User: The target is a DUF7480 domain-containing protein from Mixta, possibly just one domain of it: MNWIRLIYLTVSLVGLTACESSILDIYPANVITVGENVCVLIAAEENEFLNGIQIVEAGQEKEAWRKYFDYQTTKDPIRLYPDRCVPDFGYAWQTGKAYSFLTETFYRDKEKVGGRNFTATFTLYRVDGKLMATRI

The starting design is a 63-residue minibinder: GAEEALEELERLIEEAEGYPSYEEVKGALKVMLKLARKYIDDPERAIHIIREAAEILEIVFSQ

A model of the two together, with the target as the first chain:
């Protein structure tokens, strides 16, 4: 009954090909949960470091929560890894909301300059008490 | 199209209200519906949101 209607909904959505476009060094990030933690993952490269993050409730006109470093003067910059969560510095996540998480990076590399921007927009909710994240 | 998918999503969310797990997911479903409506003029984004909401509903209806 309900899965027949779910099948029709999913079938009616076929046909959109994945044509990813990056605008001005903006790349997709992934999001998973690890226990009670929200874990944003980016495809970090060698010698790529954290410049800062912004977290904002998606669909709301609210000021972003921000944490930035001065990449030119930071003595011990935070290195990013493709298999480790981007730090969220203890951000107070709430279920039933949607968020956009921006990660700004920089390189310390003789061949690379500047950095990249990664975004994930996602919802948080629970199923049987377990924290879940769904990228949107 | 995206408008037809949105109408079907709305009907499925109403049906989901009768399920025990609805209370845990209703906030996410409501915000996803709001965003899908907001982005109706960007059908690739709207359809993506609707598809993800349908997957949450699949979990709800399986319980």
């Amino acid at each position: 009954m309900n899965w027949i209607r779910l099948i029709y909904l999913t079938v009616s959505l076929v046909g959109l090909t994945a044509c990813e476009s990056s605008i001005l060094d903006i790349y997709p990030a992934n999001v998973i949960t690890v226990g009670e933690n929200v874990c944003v993952l980016i495809a970090a490269e060698e010698n790529e470091f954290l410049n800062g993050i912004q977290i904002v409730e998606a669909g709301q006109e609210k000021e972003a929560w921000r944490k930035y470093f001065d990449y030119q003067t930071t003595k011990d910059p935070i290195r990013l890894y493709p298999d480790r969560c981007v730090p969220d510095f203890g951000y107070a996540w709430q279920t039933g909301k949607a968020y956009s998480f921006l990660t700004e990076t920089f390189y310390r590399d003789k061949e690379k300059v500047g950095g990249r921007n990664f975004t994930a927009t996602f919802t948080l909710y629970r199923v049987d008490g377990k924290l879940m994240a769904t990228r949107i | 199209g995206a408008e037809e998918a949105l109408e079907e999503l709305e009907r499925l969310i109403e049906e989901a209200e009768g399920y025990p797990s609805y209370e845990e997911v209703k906030g996410a479903l409501k915000v996803m519906l709001k965003l899908a409506r907001k982005y109706i003029d960007d059908p690739e984004r709207a359809i993506h949101i609707i598809r993800e909401a349908a997957e949450i509903l699949e979990i709800v209806f399986s319980q």

Where do they meet?

Reply: The binder's second and third helices lie against the target's strands around Ala98, Thr123 to Val127 and Thr134, reaching its Asp128 loop and terminal Ile136. The structures are predictions, and every effect on binding comes from calculation rather than experiment. Each design is compared with the reference, the best so far.

User: The binder's Ala28, in the second helix, rests against target Tyr125. Glutamine in its place: keep or toss?

Reply: Toss; predicted binding is far worse. No reliable pose emerges, perhaps because glutamine is too long for the space.

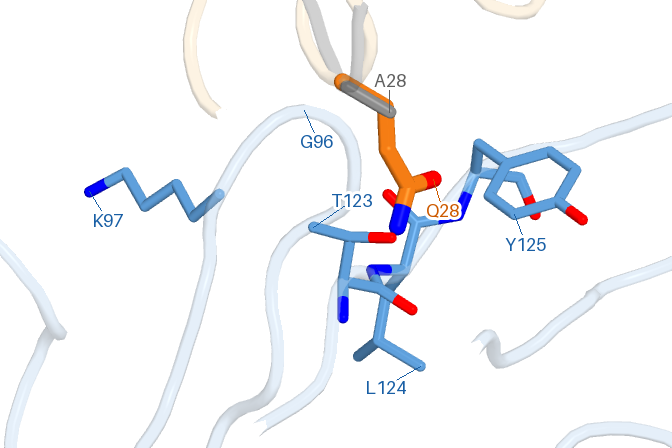
Glutamine in place of Ala28, overlaid on the earlier pose near target Thr123 and Tyr125, with the old side chain gray, the new one orange and the target blue. In every panel, a dashed line is a polar contact in that particular model; the discussion ignores those that don't recur across predictions.

User: Glu24, in the same helix, lies against target Arg126 and Val127 and hydrogen-bonds to the backbone at Asp128 and Gly129, despite Asp128's like charge. Is histidine there favourable?

Reply: No, it is predicted to be very unfavourable, with no trustworthy placement. Histidine probably cannot reproduce the carboxylate's hold on that loop.

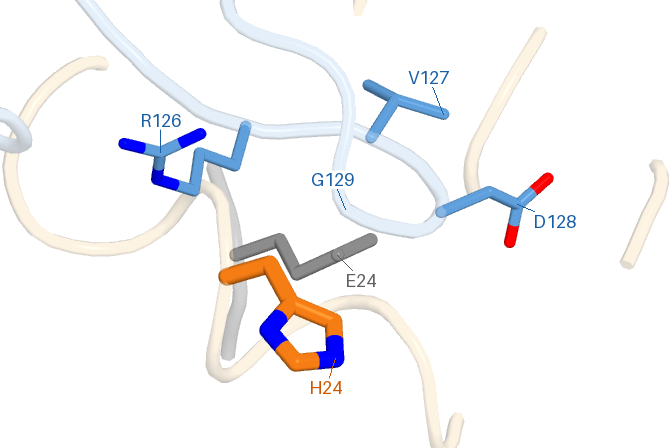
Histidine in place of Glu24, beside target Arg126 to Gly129.

User: Take glutamine in place of Glu24, with aspartate in place of Glu44, which grazes target Thr17 and Cys19 from the third helix. Does that do anything to binding?

Reply: Yes, it greatly weakens predicted binding, and the pose is uncertain. Glutamine keeps glutamate's shape, so the charge may matter, but the aspartate could also contribute.

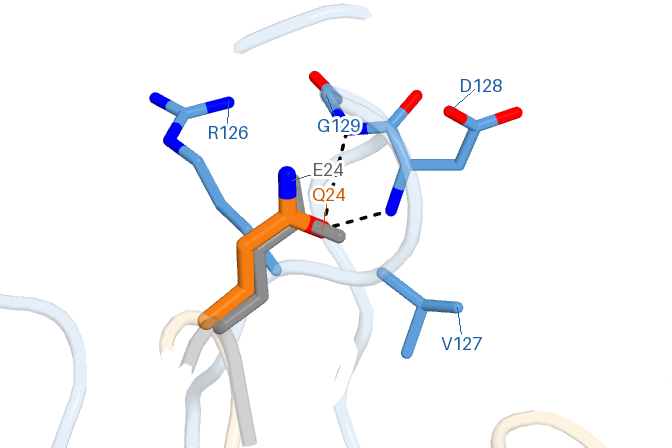
Glutamine in place of Glu24, beside target Arg126 to Gly129.

User: Gly27, in the second helix, only brushes target Gly96. What is the expected outcome of tryptophan there?

Reply: Probably much diminished binding. The binder finds no convincing position, suggesting that the helix runs too close to the target for a large side chain.

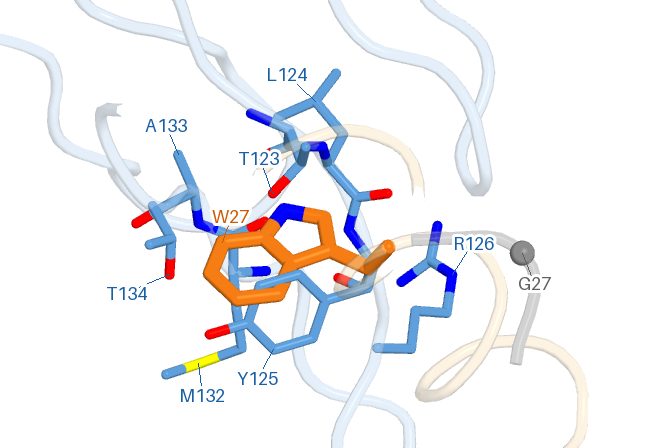
Tryptophan in place of Gly27, overlaid on the earlier pose near target Thr123 to Arg126.

User: Glu8, in the first helix, has no lasting target contact, while Ile56, in the third, leans on target Tyr125. Is binding lower or higher with valine in place of Glu8 and glutamine in place of Ile56?

Reply: Far lower in the prediction, with no dependable pose. Losing a hydrophobic partner for the tyrosine is the likelier cause, though neither edit is isolated.

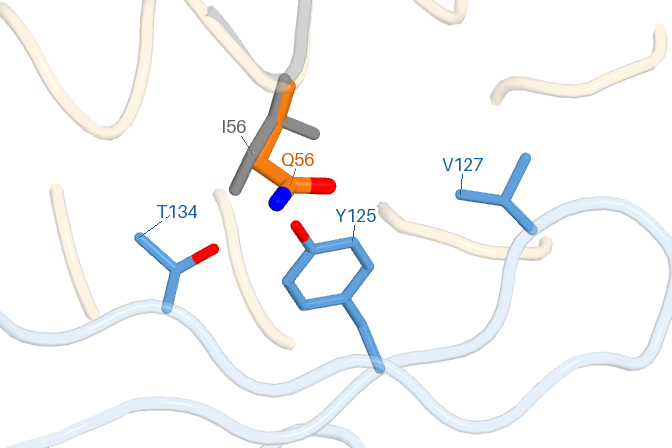
Glutamine in place of Ile56, overlaid on the earlier pose near target Tyr125, Val127 and Thr134.

User: Asparagine in place of that same Ile56, with histidine in place of Phe61, which has no stable target contact here: keep or toss?

Reply: Toss; modelled binding worsens sharply and the placement is unresolved. Both designs with a polar residue at 56 fare badly, suggesting a hydrophobic preference, but both carry another edit.

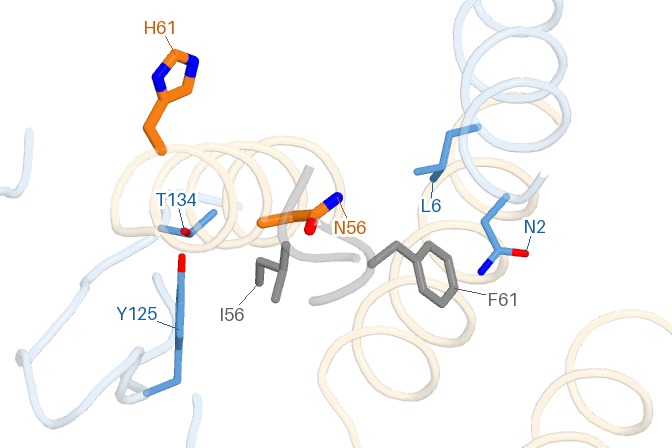
Asparagine in place of Ile56 and histidine in place of Phe61, overlaid on the earlier pose near target Leu6, Tyr125 and Thr134.

User: Is serine in place of Ala28, against target Tyr125, favourable?

Reply: Yes, it is predicted to be favourable, and this design becomes the reference. Ser28 packs against target Thr123 and Tyr125 and hydrogen-bonds to Thr123 and the Leu124 backbone. Binder Ile49 also meets target Ile136. Serine apparently adds polar bonds while staying small enough to fit.

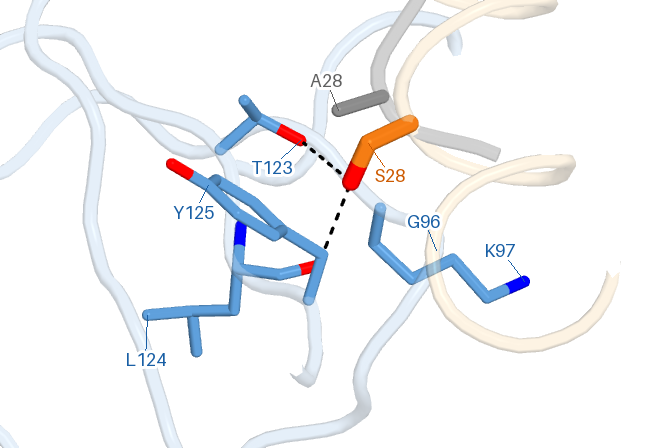
Serine in place of Ala28, beside target Thr123, Leu124 and Tyr125.

User: Leu12, in the first helix, touches target Trp3. Does glutamate there do anything?

Reply: Not really; predicted binding is about the same, so leucine stays. The contact disappears and the pose shifts, which suggests that this contact contributes little.

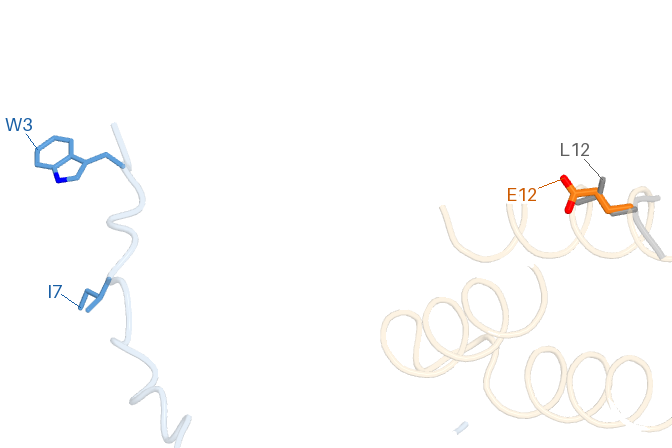
Glutamate in place of Leu12, near target Trp3 and Ile7.

User: What is expected of glutamate in place of Gly27, by target Gly96, plus histidine in place of Ser28, which bonds to target Thr123 and Leu124?

Reply: Probably much weaker binding, with no credible pose. Either larger residue could crowd the strands, and the serine hydroxyl is gone too.

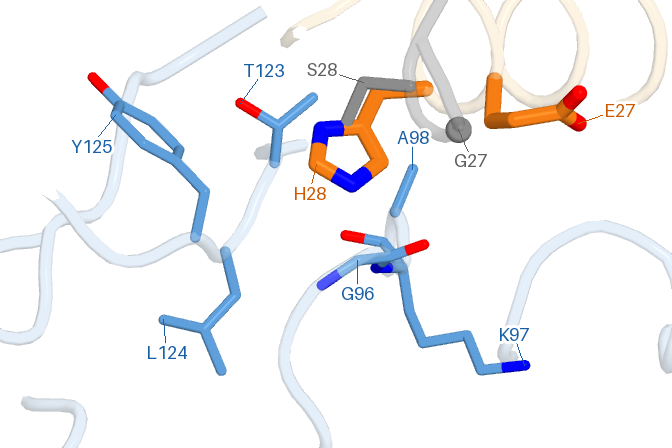
Glutamate in place of Gly27 and histidine in place of Ser28, near target Gly96 and Thr123 to Tyr125.

User: Val31, in the second helix, sits on target Ala98. Is binding lower or higher with asparagine there?

Reply: Much lower, as computed, and the binder has no clear position. A polar amide is probably a poor partner for alanine's methyl group.

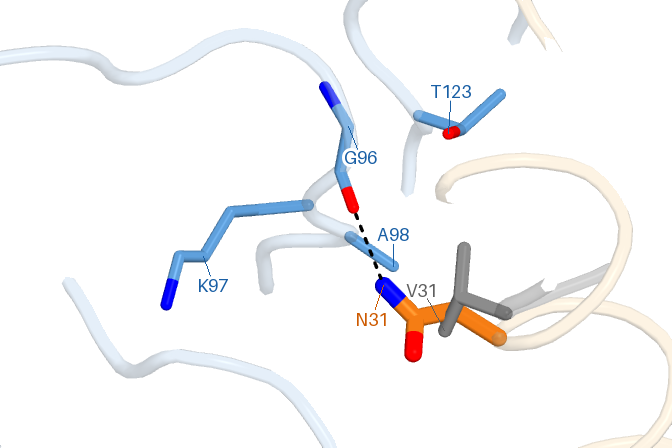
Asparagine in place of Val31, near target Ala98 and Thr123.

User: Neither Arg37, in the second helix, nor Glu44 holds a steady target contact in this reference. Lysine in place of Arg37 and leucine in place of Glu44: keep or toss?

Reply: Keep; predicted binding improves, and both enter the reference. Lys37 makes no lasting contact and Leu44 only skims target Thr17 and Cys19. The contacts don't explain the gain, and neither edit can be credited alone.

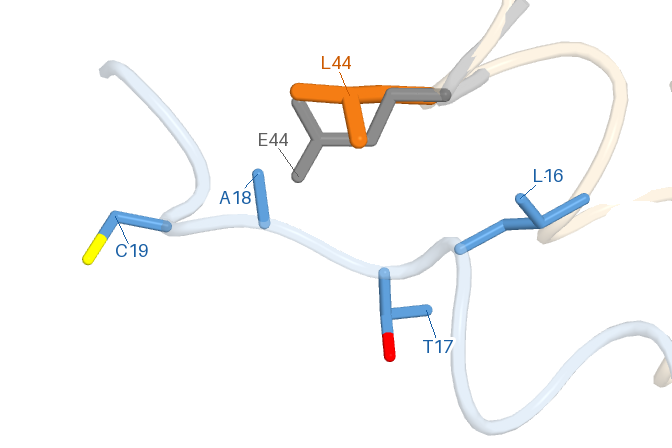
Leucine in place of Glu44, with the old binder overlaid on the new pose near target Leu16 to Cys19.

User: Phe61, late in the third helix, now lies against target Trp3. Is leucine there favourable?

Reply: No, it is predicted to be unfavourable. The contact goes, the pose moves, and binder His48 loses its hydrogen bond to the backbone of target Arg135. The aromatic ring may help seat the helix.

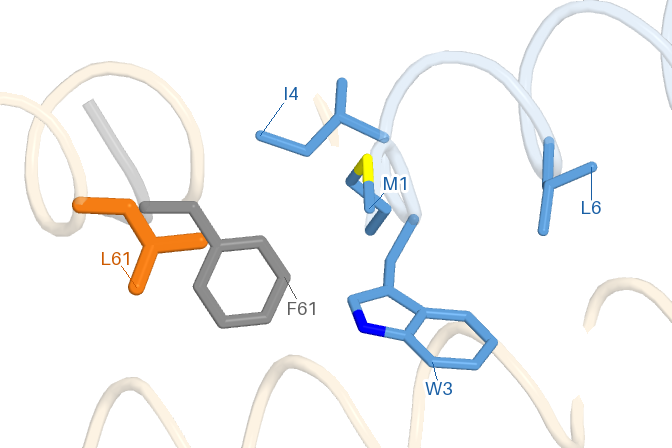
Leucine in place of Phe61, near target Trp3 and Leu6.

User: Glu24 still bonds to the target's Asp128 loop, and Glu52, in the third helix, touches target Thr134. Does lysine in place of Glu24, with leucine in place of Glu52, do anything?

Reply: Yes, it severely weakens modelled binding, leaving no reliable pose. Lysine might seem suited to Asp128, but it cannot accept hydrogen bonds from the backbone. That fits the other replacements at 24, though Leu52 may share the blame.

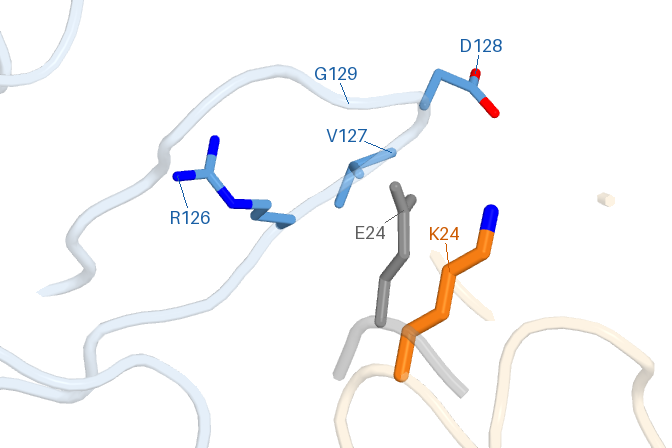
Lysine in place of Glu24, beside target Arg126 to Gly129.

User: What is expected of tyrosine in place of Gly27, next to target Gly96, with valine in place of Ile59, which contacts target Val127 from the third helix?

Reply: Probably greatly reduced binding, again without a settled placement. Crowding at 27 would fit the tryptophan and glutamate designs, although the shorter valine may also lose packing.

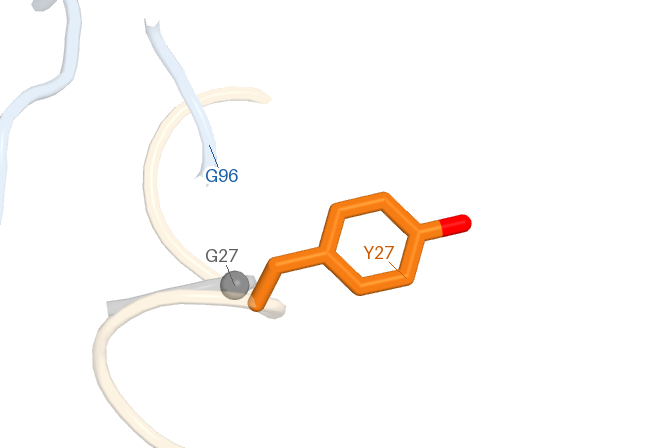
Tyrosine in place of Gly27, near target Gly96.

User: Is binding lower or higher with just lysine in place of Glu52, by target Thr134?

Reply: Higher in the prediction, making this the reference. Lys52 lies along target Thr134 and Ile136 and hydrogen-bonds to the Arg135 backbone. Binder Glu24 gains contact with target Val127, and Ile56 with Thr134, while His48 loses its backbone bond and Ile49 leaves Ile136. Lysine's long chain plausibly supplies packing while its amine reaches a carbonyl.

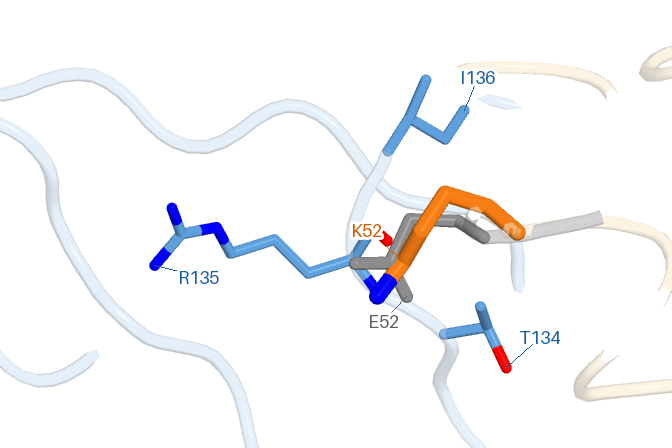
Lysine in place of Glu52, beside target Thr134, Arg135 and Ile136.

User: Alanine back in place of Ser28, which still bonds to target Thr123 and Leu124: keep or toss?

Reply: Toss; computed binding is far worse. Alanine still touches target Thr123 and Tyr125, but the hydrogen bonds vanish, the pose shifts, and binder Lys52 loses its backbone bond. The hydroxyl seems to hold the helix in register.

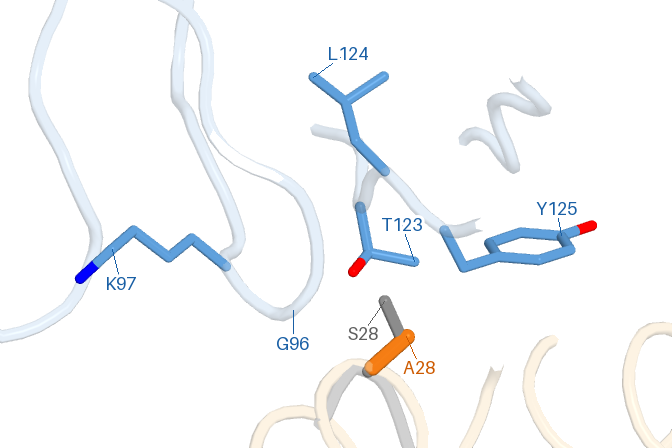
Alanine in place of Ser28, beside target Thr123, Leu124 and Tyr125.

User: Glu15, in the first helix, and Ser62, in the third, lack stable target contacts. Is threonine in place of Glu15, with isoleucine in place of Ser62, favourable?

Reply: No, predicted binding is worse. Neither new residue engages the target steadily, so the contacts offer no explanation.

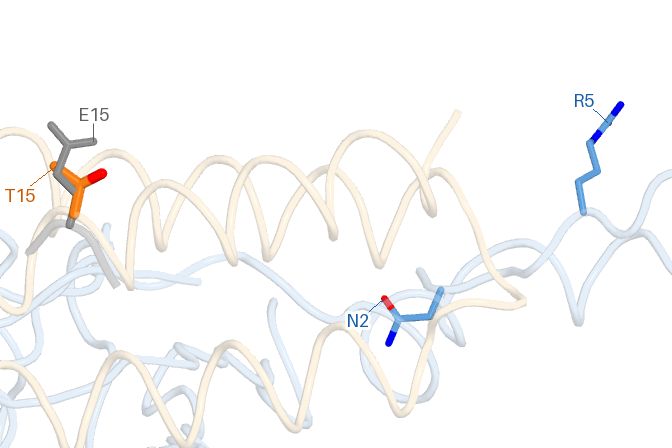
Threonine in place of Glu15, near target Asn2 and Arg5.

User: Leu12 now rests on target Leu6. Does phenylalanine there do anything?

Reply: Not really; it is predicted to be neutral, and the reference stands. Phe12 has no persistent contact, so, as with glutamate, the position looks peripheral.

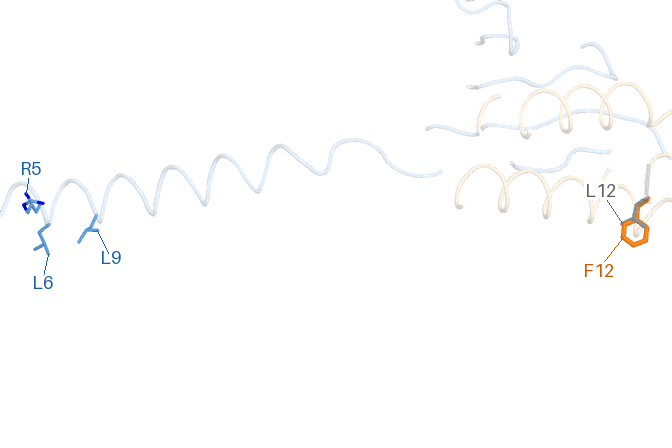
Phenylalanine in place of Leu12, near target Arg5, Leu6 and Leu9.

User: Which design is best overall?

Reply: The one carrying Ser28, Lys37, Leu44 and Lys52. Its modelled interface is confident, and its predicted binding is far better than the starting design's.

Its sequence is: GAEEALEELERLIEEAEGYPSYEEVKGSLKVMLKLAKKYIDDPLRAIHIIRKAAEILEIVFSQ

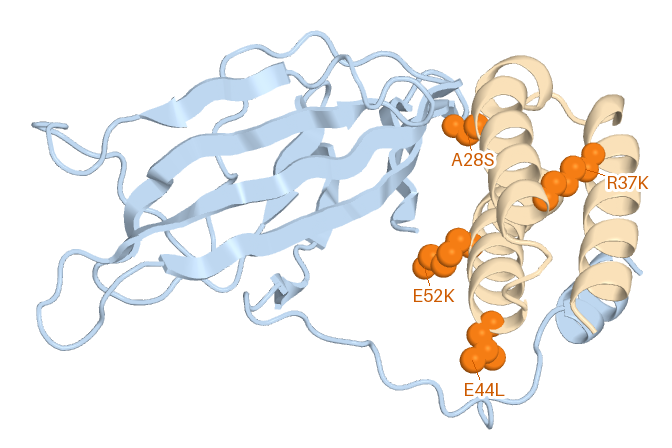
The final complex, with the target pale blue, the binder pale orange and the side chains that differ from the start as orange spheres.

User: What does this target want from a binder?

Reply: The predictions favor a close fit against its strands, secured by hydrogen bonds to its backbone. On the binder, that means glutamate at 24 for the Asp128 loop, serine at 28 for Thr123 and Leu124, and lysine at 52 for Arg135. Glycine at 27 appears to leave necessary room.

They also favor hydrophobic packing, with Val31 on target Ala98 and Phe61 retained. Ile56 on target Tyr125 and Ile59 on Val127 look worth keeping, though the evidence comes from paired edits, as it does for Lys37 and Leu44. Position 12 seems tolerant. Avoid bulk at 27 or 28, polar residues at 31 and probably 56, and replacing Glu24 merely because a like charge lies nearby.